Designing a minibinder against a GyrI-like protein

The target is a GyrI-like domain-containing protein from an unclassified Acutalibacter, possibly a single domain of it. Its site spans helices, strands and loops, with aromatic and aliphatic side chains lying alongside several acidic ones.

Target sequence: MLTENAVIERVHLDTPIYMTGLSLVSSGLPPAFESLGLLWDRFHNNGSIPYTVDPPVEIGVSINNKDYLVGCQTFIQGQGSGLTSFTIPVGDYIKGSFSAGSFGELVDERLQTIWEDISRWAGEHGIVLSDSFSVEVYPQNTVDLERPEMYCLCPIKGTDL

Starting binder, 94 residues: SDEEDIFDEEFIDKAINNFKAMMEFYRKIRKIWREAKEKGDSEDRKRLAKILEKVLKHLEKRADTFKNKSPRFGFFFSLFKLYLEYIIEFLRKQ

Here is the predicted structure of the unmutated complex.
């Protein structure tokens, strides 16, 4: 059962999405779940990042069994001193879009469960997902919306070749 | 005995079945770790280290089963294992 205000759909990215930011593994933060929030805090305090898209978009990337990256979308692939870049490739994805009554609810509750909805939807549609990475996309000013919203992307097997 | 029953293999499997359960388990371990760090004697720390080593061994045995649920879950599962290794190493140095 989909939760209220969630939409799961297959989409195709025609162009790559570039992001630049910080890596948990490279950060020197201890291997603890509290370090994820500290990484976002550090990113928000990191001065301006070159080539950031307008309006701004923030991105989180979970790299299976390896790393978590936080940053913003850039319109070219690039890397400043002390920064990490990741390219979300052209290809097919399952997109899960959702909203909540607060930003806290969005990230602490809905973000944590959307993956089960995506996985179930993919199975119901005979779609095999890639296990290499997943993407969290935070639209401009989502914390300021009456109902904050975001979406996630999960690559379909073959997109991450 | 009750603490040993809490961390048997069946308990661990239920605790890592999904992200919410894994975070609850993580918080419980963190609380126990804080108490051992602040108030524990040498024997308490040795006992905790043995318990956590059993947990870690079980997670490693189940790694292939759980890392493929999703990339986000796979990352969190690996982070939880690294956390356990981190605190076991600390406990062994005491």
């Amino acid at each position: 059962m989909l939760t209220e205000n969630a939409v799961i759909e297959r989409v195709h990215l025609d162009t790559p999405i570039y992001m630049t930011g910080l890596s948990l593994v490279s950060s020197g933060l201890p291997p603890a779940f509290e370090s994820l929030g500290l990484l976002w805090d550090r990113f928000h305090n990191n001065g301006s990042i070159p080539y950031t898209v307008d309006p701004p978009v923030e991105i989180g990337v979970s790299i299976n069994n390896k790393d978590y990256l936080v940053g913003c979308q850039t319109f070219i692939q690039g890397q400043g001193s002390g920064l990490t870049s990741f390219t979300i490739p052209v290809g097919d994805y399952i997109k899960g879009s959702f909203s909540a009554g607060s930003f806290g609810e969005l990230v602490d509750e809905r973000l944590q469960t959307i993956w089960e909805d995506i996985s179930r939807w993919a199975g119901e549609h005979g779609i095999v997902l890639s296990d290499s990475f997943s993407v969290e996309v935070y639209p401009q000013n989502t914390v300021d919306l009456e109902r904050p919203e975001m979406y996630c992307l999960c690559p379909i097997k073959g997109t991450d070749l | 005995s009750d603490e040993e029953d809490i961390f048997d293999e069946e308990f661990i499997d239920k605790a890592i079945n999904n992200f919410k359960a894994m975070m609850e388990f993580y918080r419980k371990i963190r609380k126990i770790w804080r108490e051992a760090k602040e108030k524990g004697d040498s024997e308490d720390r040795k006992r905790l280290a043995k318990i956590l080593e059993k947990v870690l061994k079980h997670l490693e045995k189940r790694a292939d089963t759980f890392k493929n649920k999703s990339p986000r879950f796979g990352f969190f599962f690996s982070l939880f294992k690294l956390y356990l290794e981190y605190i076991i190493e600390f406990l062994r140095k005491q």

Every structure and change in binding described here is computed from a model of the interface, and none is measured.

At the start, the binder's helix 4 lays Pro71, Phe75, Phe76 and Leu79 across the site, while its Arg72 forms a salt bridge with target Glu136. Helix 2 brings Met23, Tyr26 and Arg30 to the patch around target Phe33 and Glu34. Each candidate is made by mutating the incumbent, the best binder so far.

1. Gly74 to Lys adds a long, positive side chain to helix 4, where the glycine only grazes target Asn64 and Asn65. What this does to predicted binding is essentially nothing. The lysine forms a salt bridge with target Asp131, and binder Arg72 gains a hydrogen bond to target Gln112 as binder Phe19 loses that neighbour. The new ion pair may barely repay the cost of shedding water. The starting design stays.

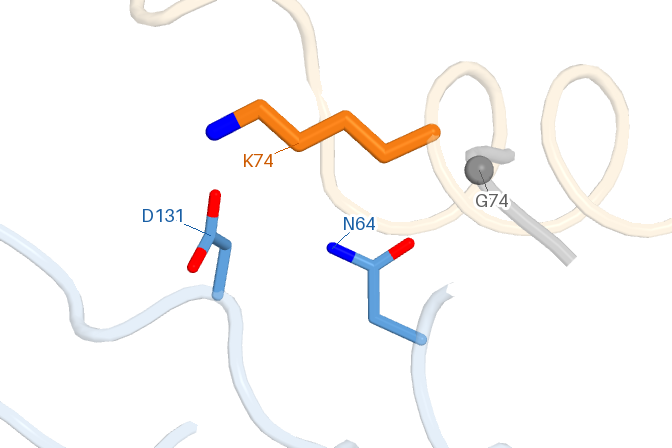
Gly74 to Lys near target Asn64 and Asp131, with the old residue gray, the new one orange and the target's residues blue. These views use one predicted model apiece and draw its polar contacts as dashes; the text follows the consensus of the predictions, so the two can differ.

2. Phe19 to His comes together with Phe75 to Ile. Phe19, in a loop, rests against target Gln112, while Phe75 sits among target Leu24, Leu36, Asp67 and Tyr68. This candidate is predicted to bind far less tightly than the incumbent and is dropped. The model finds no reliable placement for it. A more polar loop residue or a β-branched side chain in the helix could each be costly, but their effects cannot be separated.

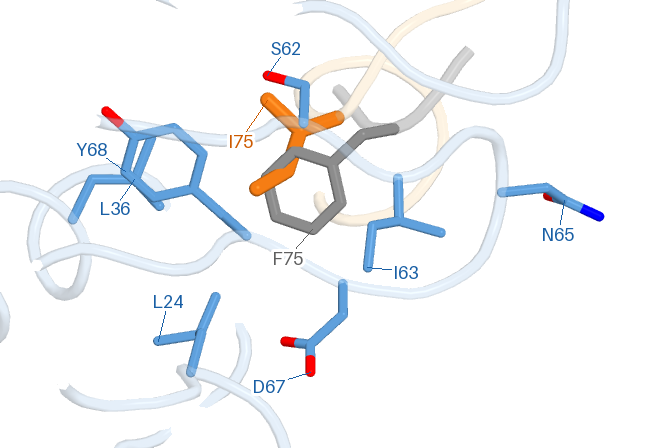
Phe75 to Ile, laid onto the earlier pose, among target residues including Leu24, Leu36, Asp67 and Tyr68.

3. Phe75 to Leu puts a smaller aliphatic group into that same pocket. With the incumbent as the baseline, the mutation lowers predicted affinity. Leucine keeps target Asp67 and Tyr68 but loses Leu24 and Leu36, so it probably cannot span the pocket as the ring does. Binder Leu79 picks up target Leu24, while binder Ser78 and Tyr86 lose their contacts. Phe75 stays.

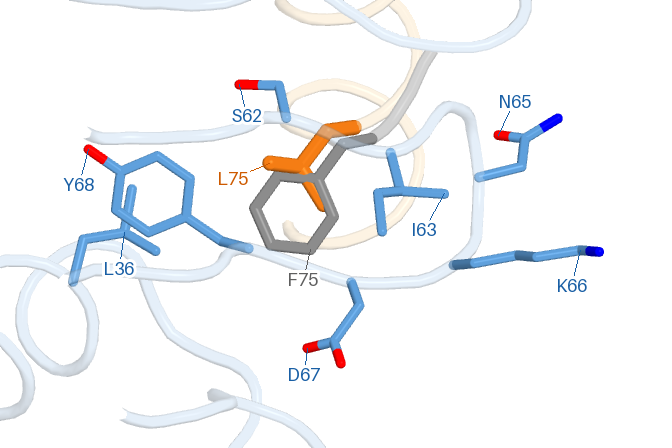
Phe75 to Leu, with target Leu36, Asp67, Tyr68 and their neighbours.

4. Tyr26 to Phe removes the hydroxyl from a helix 2 residue that lies against target Phe33 and Glu34 and hydrogen-bonds to the latter. The computed affinity trails the incumbent's by a wide margin, and the candidate is set aside. No dependable pose emerges. Since the ring is preserved, the likely loss is the ability to make a hydrogen bond.

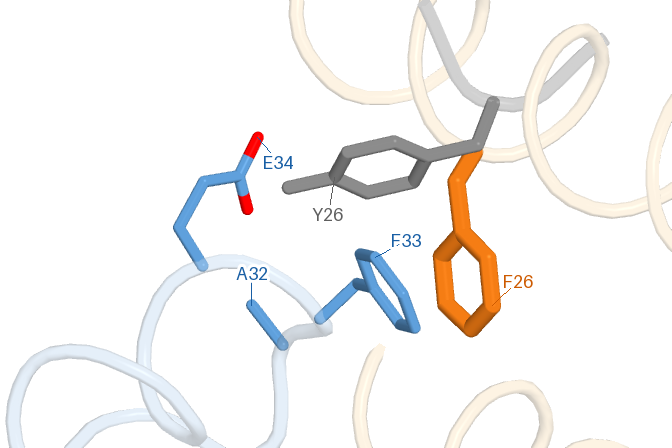
Tyr26 to Phe beside target Ala32, Phe33 and Glu34.

5. Tyr26 to Lys replaces the same ring, next to target Phe33 and Glu34, with a flexible, charged chain. Set against the incumbent, its modelled binding is far inferior, and tyrosine is kept. The complex is too uncertain to read contacts from. Lysine could in principle pair with the glutamate, but charge apparently cannot replace a flat ring that holds its polar group in place.

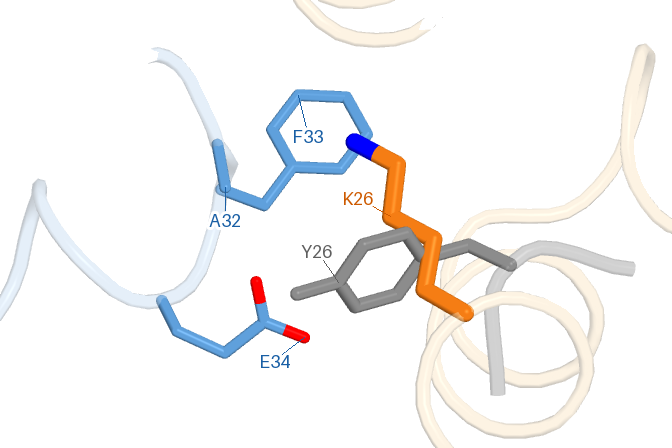
Tyr26 to Lys beside target Ala32, Phe33 and Glu34.

6. Phe80 to Tyr adds a hydroxyl to a helix 4 ring that only brushes target Phe33. Predicted affinity is far lower than the incumbent's, with no trustworthy docking, so Phe80 remains. Such a marginal contact does not explain the result. Perhaps the hydroxyl disturbs the binder's own packing.

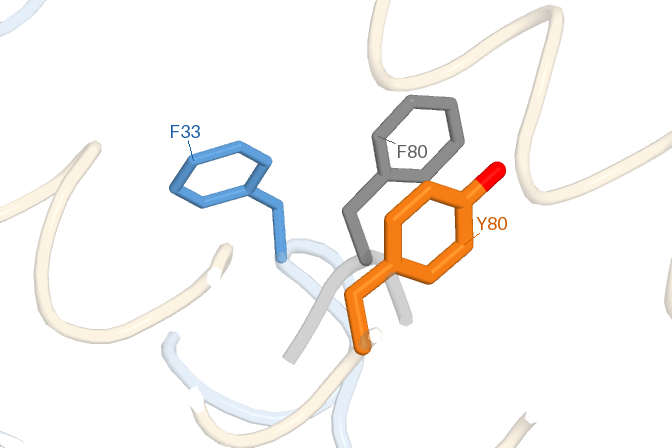
Phe80 to Tyr near target Phe33.

7. Phe75 to Pro takes the aromatic ring away from target Leu24, Leu36, Asp67 and Tyr68 and constrains the helix backbone. The modelled effect on binding is essentially nil. The binder shifts, setting proline against target Ser62, Tyr68 and Trp115. Binder Arg72 loses its salt bridge to target Glu136, and binder Ser78 leaves target Asn65. The new packing may compensate for these losses, but the incumbent stands.

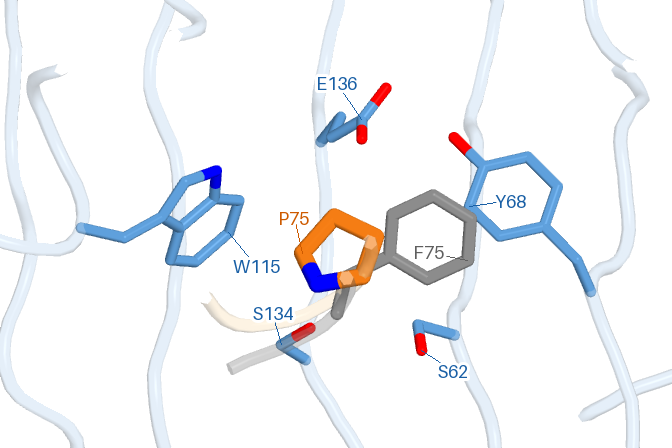
Phe75 to Pro, with the old binder laid onto the new pose, near target Ser62, Tyr68, Trp115, Ser134 and Glu136.

8. Phe75 to Tyr is paired with Tyr86 to Thr. The first alters the ring held between target Leu24, Leu36, Asp67 and Tyr68, and the second shortens a helix 4 residue that leans on target Pro31. The candidate is expected to bind far less tightly than the incumbent and is discarded. Its position on the target is unresolved. A hydroxyl buried near leucines and lost cover over the proline are both plausible causes.

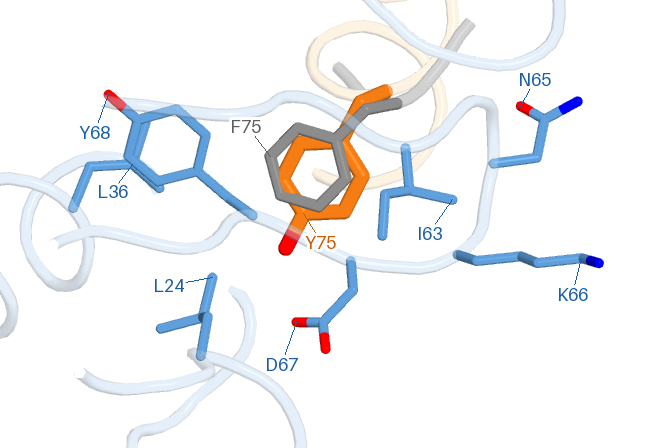
Phe75 to Tyr among target residues including Leu24, Leu36, Asp67 and Tyr68.

9. Tyr26 to Met is combined with Leu79 to Phe. The tyrosine meets target Phe33 and Glu34, and the leucine, on helix 4, fits against target Pro31, Ala32 and Phe33. Taking the incumbent as the baseline, the pair sharply lowers predicted affinity, and neither is kept. There is no convincing pose. Methionine lacks the ring and its hydrogen-bond donor, which might suffice to explain this, so any crowding by Phe79 remains a guess.

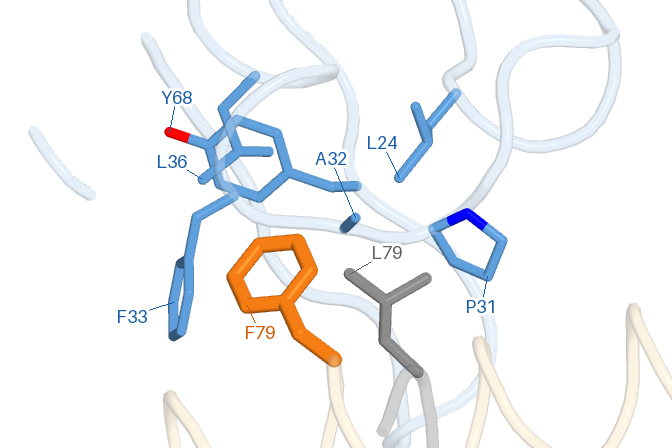
Leu79 to Phe with target Leu24, Pro31, Ala32, Phe33, Leu36 and Tyr68.

10. Phe19 to Leu trims the loop residue that touches target Gln112 while keeping it hydrophobic. The predicted affinity exceeds the incumbent's. Leucine still meets Gln112, and elsewhere binder Leu79 gains target Leu24 and binder Phe80 settles against target Phe33. The smaller side chain may let helix 4 seat more closely. This candidate becomes the incumbent.

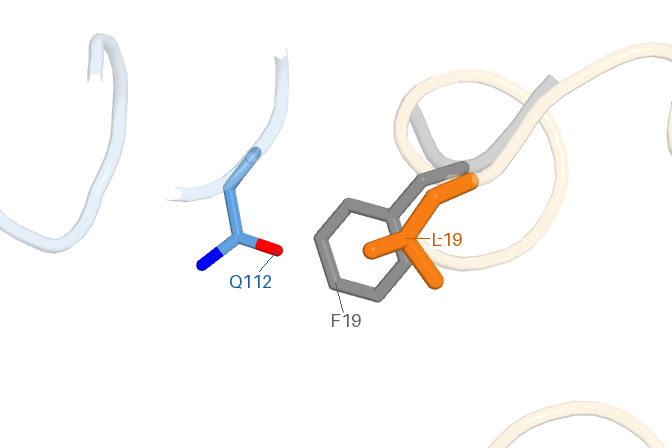
Phe19 to Leu beside target Gln112.

11. Ser70 to Asp puts a negative charge in the loop before helix 4, where serine lies against target Trp115. Compared with the incumbent, its computed binding is inferior. Aspartate only skims target Trp115 and Ser119. Binder Pro71 loses target Asn64, and binder Phe75 and Leu79 both lose target Leu24. A carboxylate probably sits poorly against an indole in this acidic neighbourhood, so serine stays.

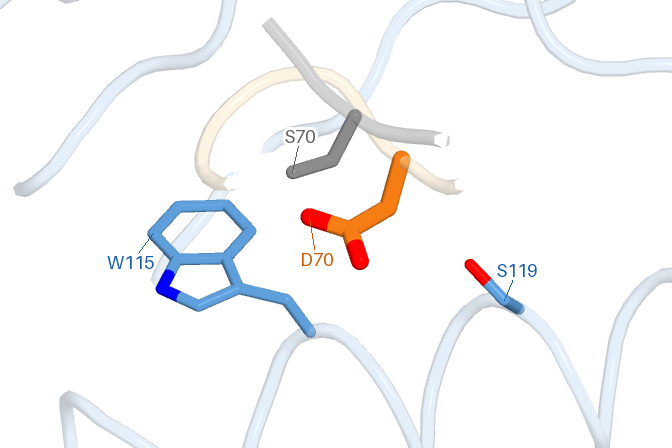
Ser70 to Asp near target Trp115 and Ser119.

12. Trp33 to Phe shrinks a ring on the binder's helix 2 that has no persistent contact with the target. It does essentially nothing to predicted binding. The phenylalanine makes no lasting contact either, which is probably why it matters little, despite some reshuffled packing along helix 4. The incumbent keeps Trp33.

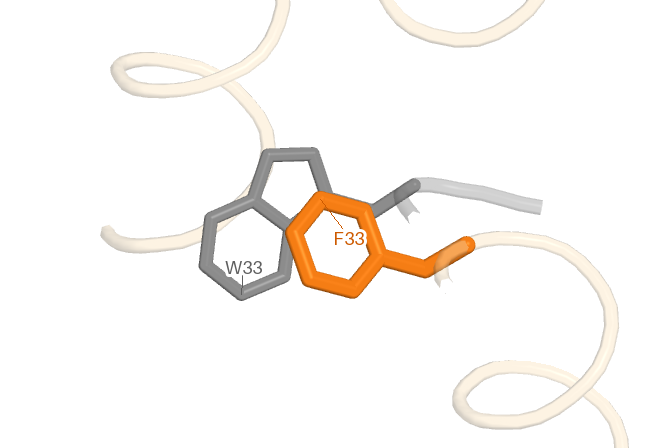
Trp33 to Phe in the binder, with no target residue close enough to draw.

13. Tyr26 to His changes a residue that, in the incumbent, contacts target Phe33 and Glu34 and hydrogen-bonds to both the Phe33 backbone and Glu34. This candidate is predicted to bind more tightly. Histidine gives up Glu34, keeps the backbone bond and nestles against target Ala32 and Phe33, while binder Phe75 gains target Lys66. Taken with the phenylalanine and lysine results, this suggests that the position needs a ring able to hydrogen-bond, though Glu34 need not be its partner. His26 is carried forward with Leu19.

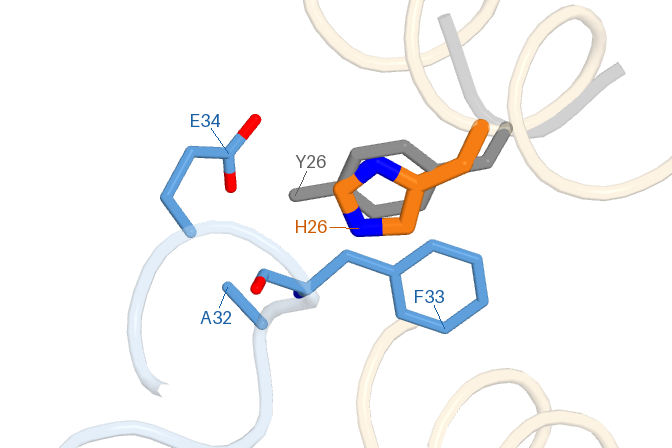
Tyr26 to His beside target Ala32, Phe33 and Glu34.

14. Tyr86 to Trp enlarges the helix 4 ring resting on target Pro31. The candidate is modelled as binding about as tightly as the incumbent. The indole covers target Pro30 as well as Pro31, but binder Phe75 loses target Lys66. Gain and loss may cancel, and Tyr86 is retained.

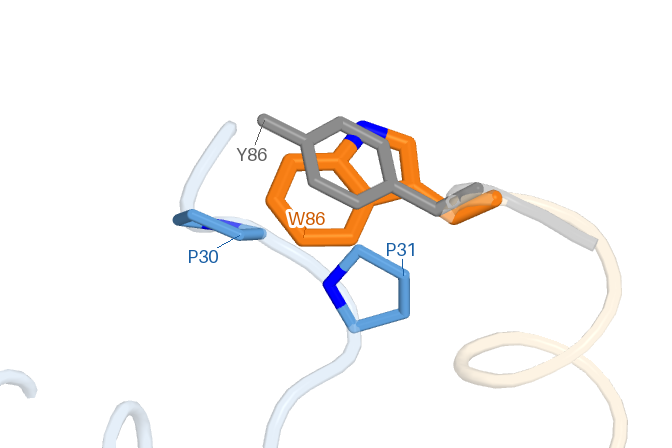
Tyr86 to Trp beside target Pro30 and Pro31.

15. Phe76 to Met and Leu82 to Val both fall on helix 4, where Phe76 contacts target Phe33 and Leu36, and Leu82 contacts target Pro31. Relative to the incumbent, the pair raises predicted affinity. Both new residues keep the same partners, so the contacts do not explain the gain. Slimmer hydrophobic groups may fit more comfortably, but neither mutation can be credited alone. Both enter the incumbent.

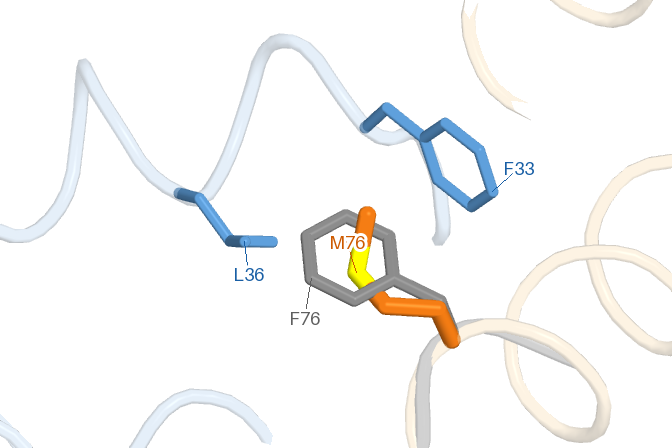
Phe76 to Met beside target Phe33 and Leu36.

16. Ser70 to Asp is now made in the binder carrying His26, Met76 and Val82, where serine still lies against target Trp115. The computed affinity falls far behind the incumbent's, and the mutation is dropped. This time the model cannot settle on a bound arrangement. The result again suggests that a carboxylate is unwelcome here, though the contacts do not show why the penalty is larger.

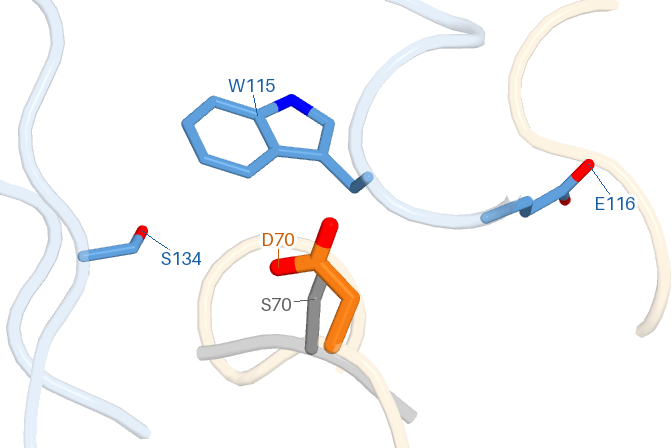
Ser70 to Asp, laid onto the earlier pose, near target Trp115, Glu116 and Ser134.

The best design overall is candidate 15, which carries Phe19 to Leu, Tyr26 to His, Phe76 to Met and Leu82 to Val. Its predicted binding is far better than that of the starting design, and its interface is modelled with confidence.

Final sequence: SDEEDIFDEEFIDKAINNLKAMMEFHRKIRKIWREAKEKGDSEDRKRLAKILEKVLKHLEKRADTFKNKSPRFGFMFSLFKVYLEYIIEFLRKQ

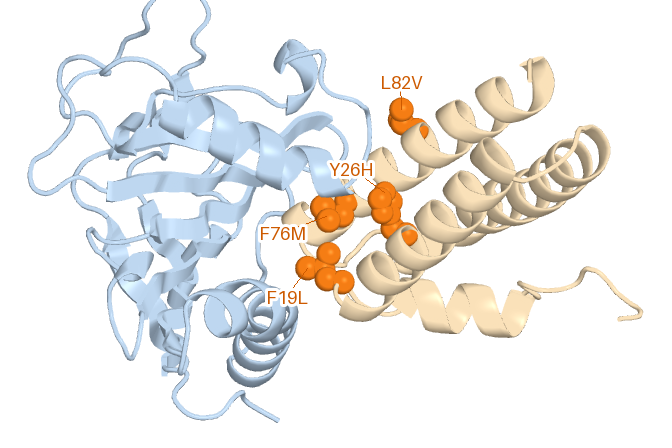
The whole final complex, with the target pale blue, the binder pale orange and the side chains that differ from the start as orange spheres.

For this target, the predictions favor a hydrophobic face on helix 4. Binder Phe75 spans the pocket from target Leu24 and Leu36 to Tyr68. Binder Met76, Leu79 and Phe80 gather around target Phe33, and binder Val82, Tyr83 and Tyr86 cover target Pro31, with Met76 and Val82 supported only as a pair. Binder position 26 does best with a compact ring that hydrogen-bonds to the target backbone, position 19 with leucine, and position 70 with a small, neutral serine against target Trp115. Binder Pro71 sits along target Asp131 to Ser134. Binder Lys20, Arg30 and Arg72 pair with target Glu109, Glu34 and Glu136 respectively, although neither these residues nor the proline is mutated in any candidate.

The predictions disfavor aspartate at binder position 70, tyrosine at 80, leucine at 75, and a residue at 26 that lacks either the ring or the hydrogen bond. Proline at 75 breaks even in a shifted pose, and an extra salt bridge at 74 or a larger ring at 86 brings no predicted gain. The modelled improvements all come with somewhat smaller side chains at positions already touching the target.